The target, a DUF222 domain-containing protein from Pseudonocardia: MSPSTNQPLLTPRHLAMLRAVAAGRGEALCGCEPDLLIDGRFCDHLATHELFHAGLIITAEPGPIGRRVAADITDIGRQALTVA

The starting binder, a nanobody: QVQLVESGGGLVQAGGSLRLSCAASGITLSTFNNGWYRQAPGKERELVAGIASGISFTYYADSVKGRFTISRDNAKNTVYLQMNSLKPEDTAVYYCAATDNSRGKYSYWGQGTQVTVSS

In silico complex, binder last:
């Protein structure tokens, strides 16, 4: 039987990105794997993927590939900030 | 052919406990976000508890914090919901879900298991 999956804990980078999104500073570039911009600058792609995949952040509205929309923190994402 | 099969529901007195199981076939649960949702009659389906994929993070609805615990056994490809100190307002059909938010398109759902908490 396989052991439980070892997954990394939320990092300071994840938390900084979540705080910035919660403060209204985040935009998402729509696509199959959305990118996150904070203050107009792209964030680390892996960290971005992890936050979107886990459902801690979302796009504020749907959009076609290449459209920039606001990024929002979810209720799940807010829980991650309170645990940190 | 993906299947999520919930079990462990039933009738229990208030203050009691139940453990729900969700056994998966056709997918590897640990590559998905795994969640328990519930729907009471006349109400919308609500997220109760979840385990994130890709990072070590679990979360709970405020109404169940401290009473419910989500866990996963990767070797059995099964996710659990331990429900303690049950209240009549916990009465609902409980659904297991596996979601892939990074792809935006994959959500798999079980058929549900009834939990009824009598006062």
């Amino acid at each position: 039987m396989s052991p439980s999956t070892n997954q990394p804990l939320l990092t300071p980078r994840h938390l900084a990105m979540l705080r910035a999104v919660a403060a209204g500073r985040g935009e998402a570039l729509c696509g199959c794997e959305p990118d996150l911009l904070i203050d107009g600058r792209f964030c680390d792609h892996l960290a971005t993927h992890e936050l979107f995949h886990a459902g801690l952040i979302i796009t504020a509205e749907p959009g076609p590939i290449g459209r920039r929309v606001a990024a929002d923190i979810t209720d799940i994402g807010r829980q991650a900030l309170t645990v940190a | 052919q993906v299947q999520l099969v919930e079990s462990g529901g039933g009738l229990v007195q208030a203050g009691g406990s139940l453990r729900l199981s969700c056994a998966a076939s056709g997918i590897t649960l640990s590559t998905f976000n795994n969640g328990w949702y519930r729907q009471a009659p006349g109400k919308e389906r609500e997220l109760v508890a979840g385990i994130a994929s890709g990072i070590s993070f679990t979360y709970y609805a405020d109404s169940v914090k401290g009473r419910f615990t989500i866990s996963r056994d990767n070797a059995k490809n099964t996710v659990y919901l331990q429900m303690n100190s049950l209240k009549p307002e916990d009465t609902a059909v409980y659904y297991c879900a596996a979601t892939d938010n990074s792809r935006g398109k994959y959500s798999y759902w079980g058929q549900g298991t009834q939990v009824t908490v009598s006062s």

The site spans a target loop at Q7 to L10 and helical stretches around H53 and I76. The nanobody initially meets it mostly through CDR2. Numbering runs sequentially along each chain, not by an antibody scheme, and residues belong to the binder unless marked as the target's. All structures and outcomes here come from calculation, not experiment. Each step alters the parent, the best design so far.

Problem: F57 rests against target L10, I76, Q79 and A80, while S102 hydrogen-bonds to target H53. What does F57Y/S102Q do?

Solution: Predicted binding is weaker, and no reliable pose emerges. The added hydroxyl may suit a largely nonpolar patch poorly, but its effect cannot be separated from the glutamine's.

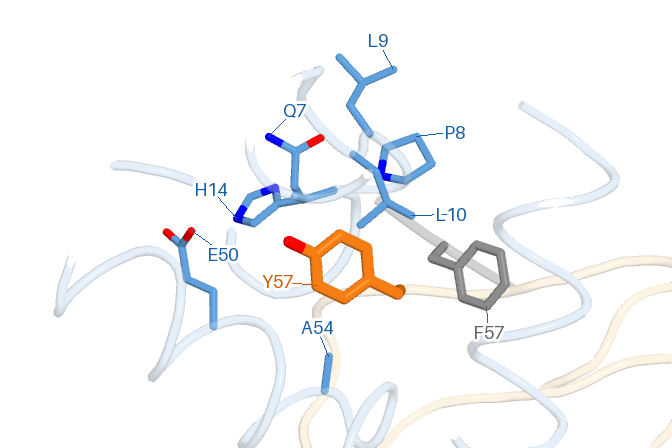
F57Y near target P8, L10 and A54, with the old side chain gray, the new one orange and target residues blue. In every panel, a dashed line is a polar contact in that particular model; only those that persist from model to model count as bonds in the text.

Problem: S53 hydrogen-bonds to target H53, which D100 only grazes. How does S53F/D100T fare?

Solution: It is inferior by the score. The binder's placement is uncertain, so crowding by the phenyl ring is only a guess.

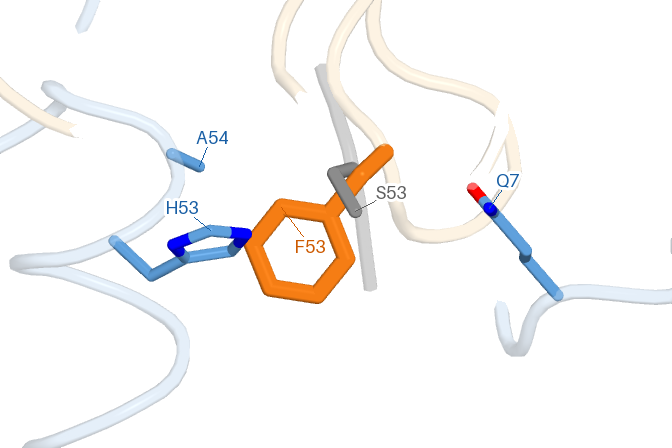
S53F, overlaid on the parent's pose, beside target H53 and A54.

Problem: S53D/Y59K changes the same serine and a tyrosine lying against target I76 and Q79. What follows?

Solution: The pair is predicted to impair binding. There is no dependable pose, though burying either new charge could be costly.

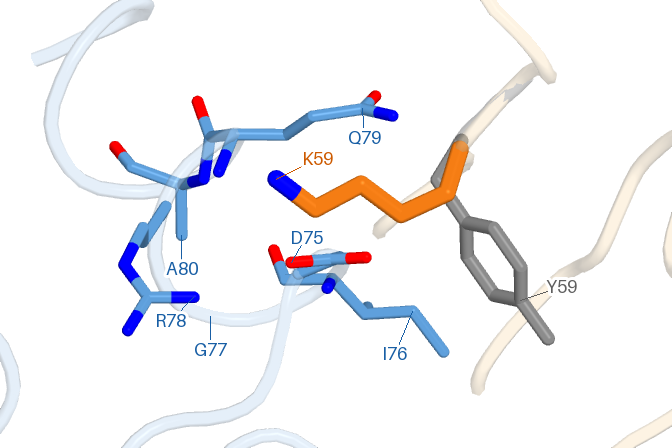
Y59K, overlaid on the parent's pose, near target D75, I76 and Q79.

Problem: T31 grazes target H53, and N33 touches target A54. I55 contacts target L10, E50 and A54, and its backbone bonds to target Q7. What about T31D/N33F/I55L?

Solution: Predicted binding is much stronger, and this becomes the parent. The D31 backbone hydrogen-bonds to target H53, F33 meets target I76, and L55 fits against target P8, E50 and A54. Covering a nonpolar isoleucine with a ring plausibly helps, although no single substitution can take the credit.

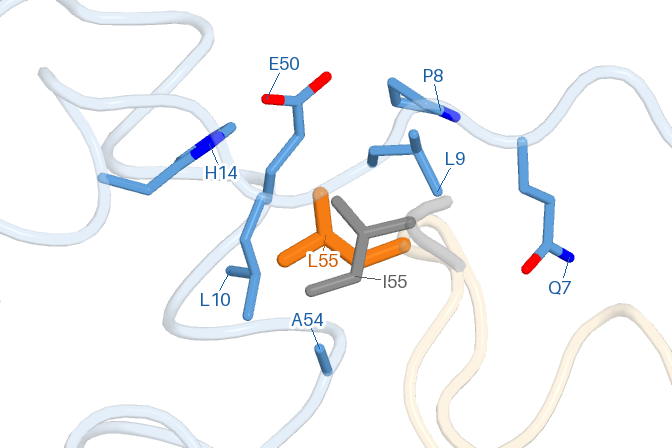
I55L among target P8, L10, E50 and A54.

Problem: S30 brushes target Q7, and S53 still bonds to target H53. What is the effect of S30D/S53T?

Solution: It is far inferior by the score. D30 finds no lasting partner, T53 touches the histidine without bonding, and S102 loses its own bond to it. These losses may hurt because little replaces them.

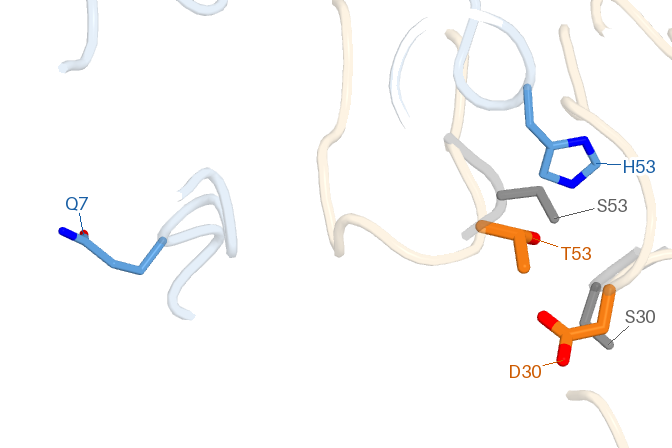
S30D/S53T with target Q7 and H53.

Problem: G54 skims target Q7, P8, E50 and H53. S56 touches target L9 and pairs backbones with target P8, while R103 has no stable contact. How does G54W/S56T/R103E compare?

Solution: It is predicted to be very harmful. W54 lies against target E50, H53 and A54 and bonds to the glutamate's backbone. However, T56 loses the backbone pairing, S53 loses its hydrogen bond, and L55 trades target P8 and A54 for L10. The bulky ring seems to gain contacts at its neighbors' expense.

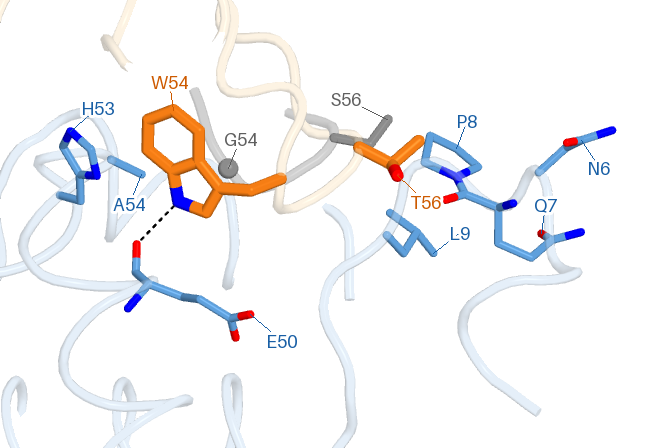
G54W/S56T near target P8, L9, E50 and H53.

Problem: G54F/S56T/Y59S revisits two of those positions and replaces Y59, which touches target D75, I76 and Q79. What happens?

Solution: Predicted binding is weaker. In a shifted pose, F54 meets target P8, E50, H53 and A54, T56 keeps the backbone pairing, and S59 bonds to target Q79. Yet L47 leaves target I76, A52 leaves target A54, and the S53 bond breaks, perhaps outweighing the gains.

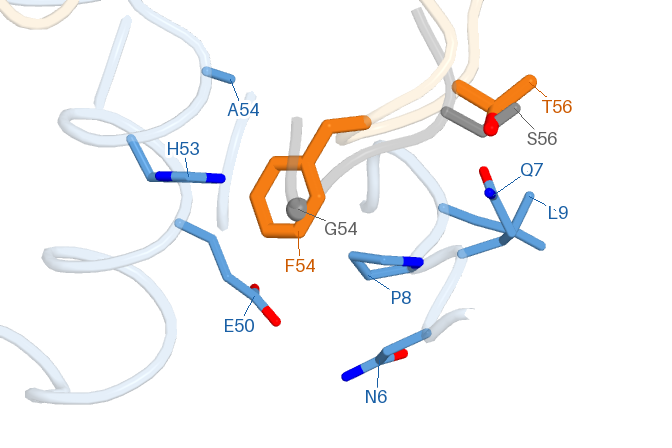
G54F/S56T near target P8, E50, H53 and A54.

Problem: G54 sits lightly by target E50 and H53, while F57 spans from target L10 to the I76 helix. What does G54Q/F57L bring?

Solution: It is predicted to impair binding. Q54 contacts target E50, H53 and A54, and L57 moves to target A54, L56 and I76. The pose shifts, and S53 and S56 lose their hydrogen bonds. All three replacements of G54 accompany disturbed neighboring contacts, suggesting little room for a side chain.

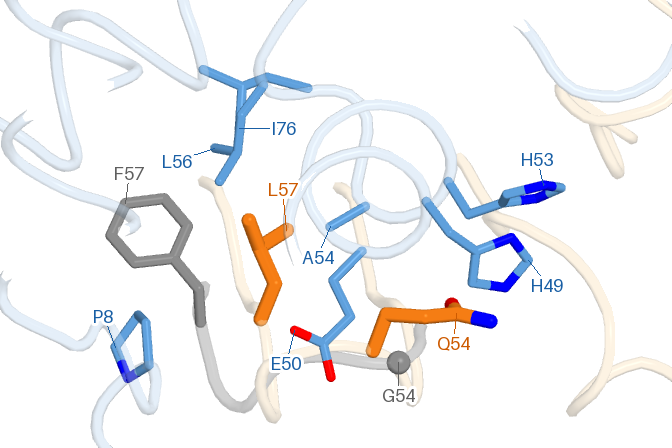
G54Q/F57L with target E50, H53, A54, L56 and I76.

Problem: Y59 leans on the target's I76 helix. N101 touches target H53 and G55 and bonds to the histidine's backbone, and S102 also bonds to that residue. How does Y59K/N101P/S102R do?

Solution: Predicted binding is much weaker, with no trustworthy pose to explain why. Proline cannot donate a hydrogen bond and lysine lacks tyrosine's flat face, so either might contribute.

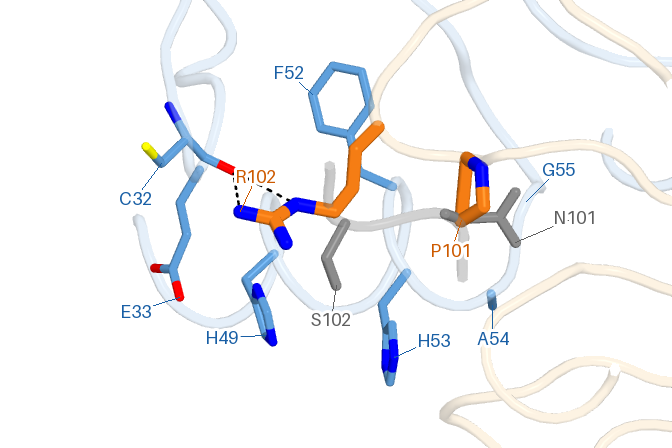
N101P/S102R near target H49, F52, H53 and G55.

Problem: A52 touches target A54, and S53 bonds to target H53. What comes of A52V/S53P?

Solution: The pair is predicted to improve binding and is carried forward. V52 keeps the alanine contact, and P53 nestles against target H53 and A54. The bonds from positions 53 and 102 to the histidine disappear, as does N101's packing against it. Added nonpolar surface and a stiffer loop may more than compensate.

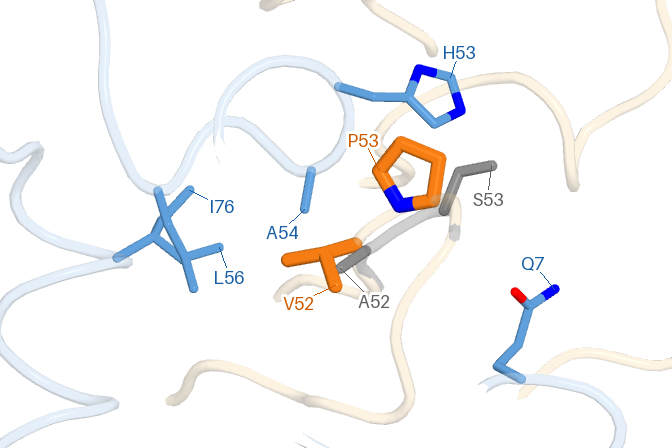
A52V/S53P beside target H53 and A54.

Problem: In this parent, D31 only brushes target H53, and F33 rests on target I76. What does D31T/F33Y do?

Solution: It is far inferior by the score. T31 makes no lasting contact, while Y33 touches target A54 and I76 and bonds to the alanine's backbone. The binder adopts a different pose, so satisfying the hydroxyl may compromise the wider fit.

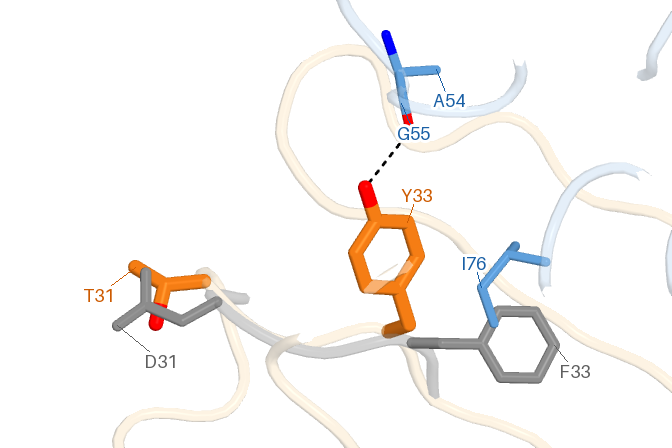
D31T/F33Y near target A54 and I76, with the parent overlaid on the variant's pose.

Problem: L55 fits against target P8, E50 and A54, and S102 now lacks a stable partner. How does L55K/S102E fare?

Solution: It is predicted to be very harmful, and the binder cannot be placed reliably. Although target E50 offers an opposite charge, lysine may be a poor substitute for leucine's nonpolar packing.

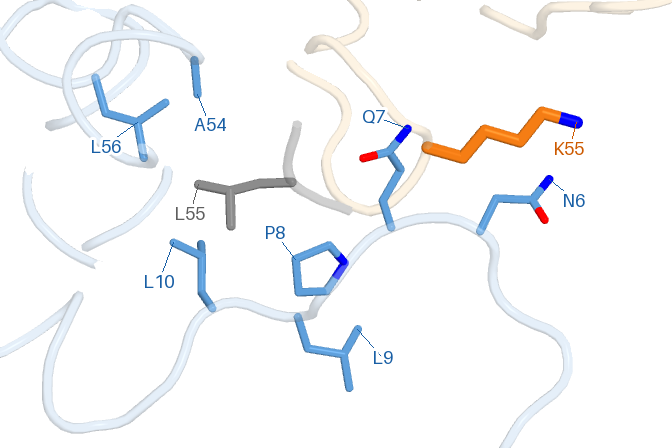
L55K, overlaid on the parent's pose, near target P8, L10 and A54.

Problem: F33M/L55E replaces that same leucine and the ring on target I76. What is the result?

Solution: Predicted binding is much weaker. M33 reaches target A54 and I76, but E55 holds no contact. The pose shifts, S56 lets go of target P8 and L9, and F57 leaves target L10. New bonds from D31 and D100 to target H53 apparently cannot compensate. Repulsion from target E50 is a possible cause.

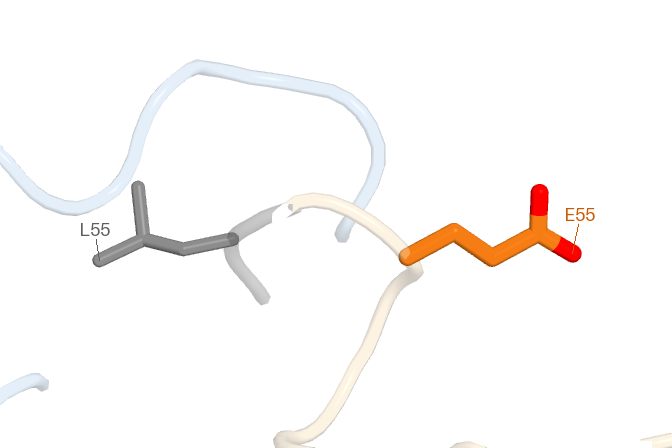
L55E, with the parent overlaid on the variant's pose.

Problem: F57 and Y59 share target I76 and Q79, with F57 also reaching target L10 and A80. What about F57M/Y59W?

Solution: It is predicted to impair binding greatly, and no credible pose results. Both replacements are hydrophobic, which hints that shape matters here too.

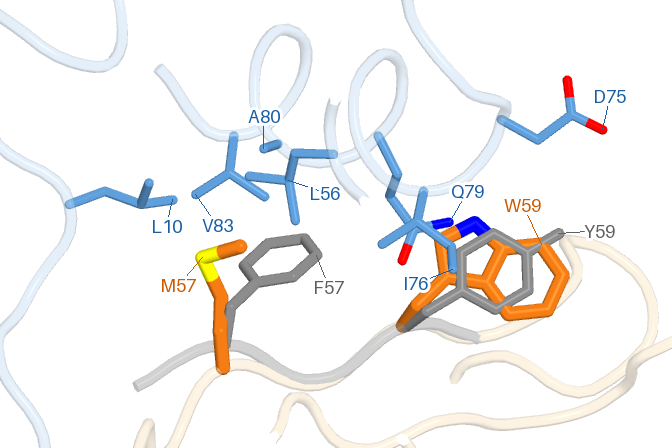
F57M/Y59W, overlaid on the parent's pose, with target L10, I76, Q79 and A80.

Problem: F33 touches target I76, Y59 target I76 and Q79, and N101 target G55. How does F33V/Y59L/N101Q compare?

Solution: It is far inferior by the score. Its contacts are uncertain, but trading two rings for smaller side chains may leave target I76 poorly covered.

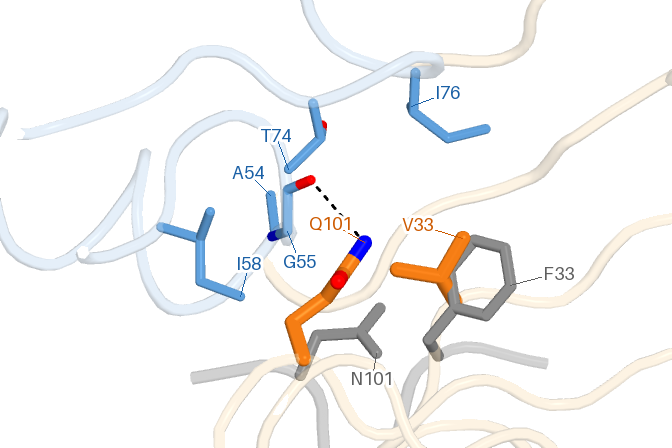
F33V/N101Q near target G55, I58 and I76.

Problem: N101 rests on target G55, while S102 remains unengaged. What does N101T/S102L do?

Solution: It is predicted to be helpful and becomes the parent. T101 keeps the glycine contact and bonds to the backbone of target H53, while L102 lies across target H49, F52 and H53. D31 regains its backbone bond to target H53. Both the new bonds and leucine's contact with aromatic residues may contribute.

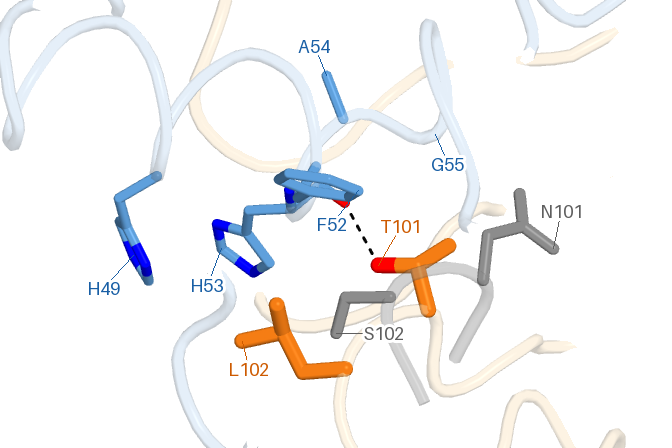
N101T/S102L with target H49, F52, H53 and G55.

Problem: L55 contacts target P8, E50 and A54. S56 touches target Q7 and L9 and pairs backbones with target P8, and T101 engages target H53 and G55. What follows from L55Y/S56F/T101F?

Solution: Predicted binding is much weaker. Y55 bonds to target Q7 and H14 and touches target L10 and E50, while F57 loses that leucine. F56 gives up the backbone pairing, and F101 retains only target G55. The rings probably disrupt a fit that smaller residues allow.

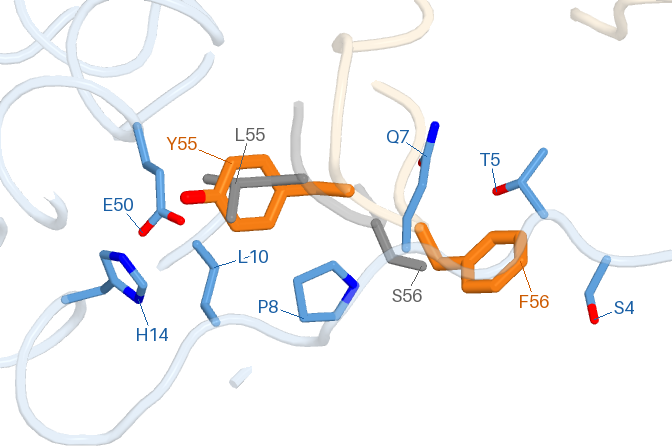
L55Y/S56F near target Q7, P8, L10, H14 and E50.

The best design, far superior to the start by the score, carries T31D/N33F/A52V/S53P/I55L/N101T/S102L: QVQLVESGGGLVQAGGSLRLSCAASGITLSDFFNGWYRQAPGKERELVAGIVPGLSFTYYADSVKGRFTISRDNAKNTVYLQMNSLKPEDTAVYYCAATDTLRGKYSYWGQGTQVTVSS

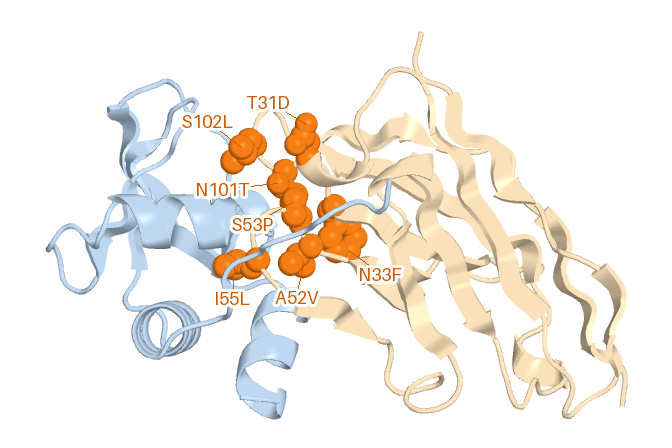
The final complex, with the target pale blue, the binder pale orange and side chains that differ from the start as orange spheres.

The predictions favor an aromatic cluster of F33, F57 and Y59 around target I76, supported by L47, with F57 bridging to target L10. They favor compact nonpolar residues, V52, P53 and L55, around target A54, and leucine at 102 against target H49, F52 and H53. Hydrogen bonds involving backbone atoms complete the interface: S56 to target P8, Y60 to target Q79, and D31 and T101 to target H53.

They disfavor designs with a charge at 55, a sizable side chain in place of G54, more bulk at 56, or replacements within the aromatic cluster. Because substitutions always come in groups, these preferences are inferences. Overall, the predictions favor adding contacts while preserving the hold on the target's P8 loop and I76 helix.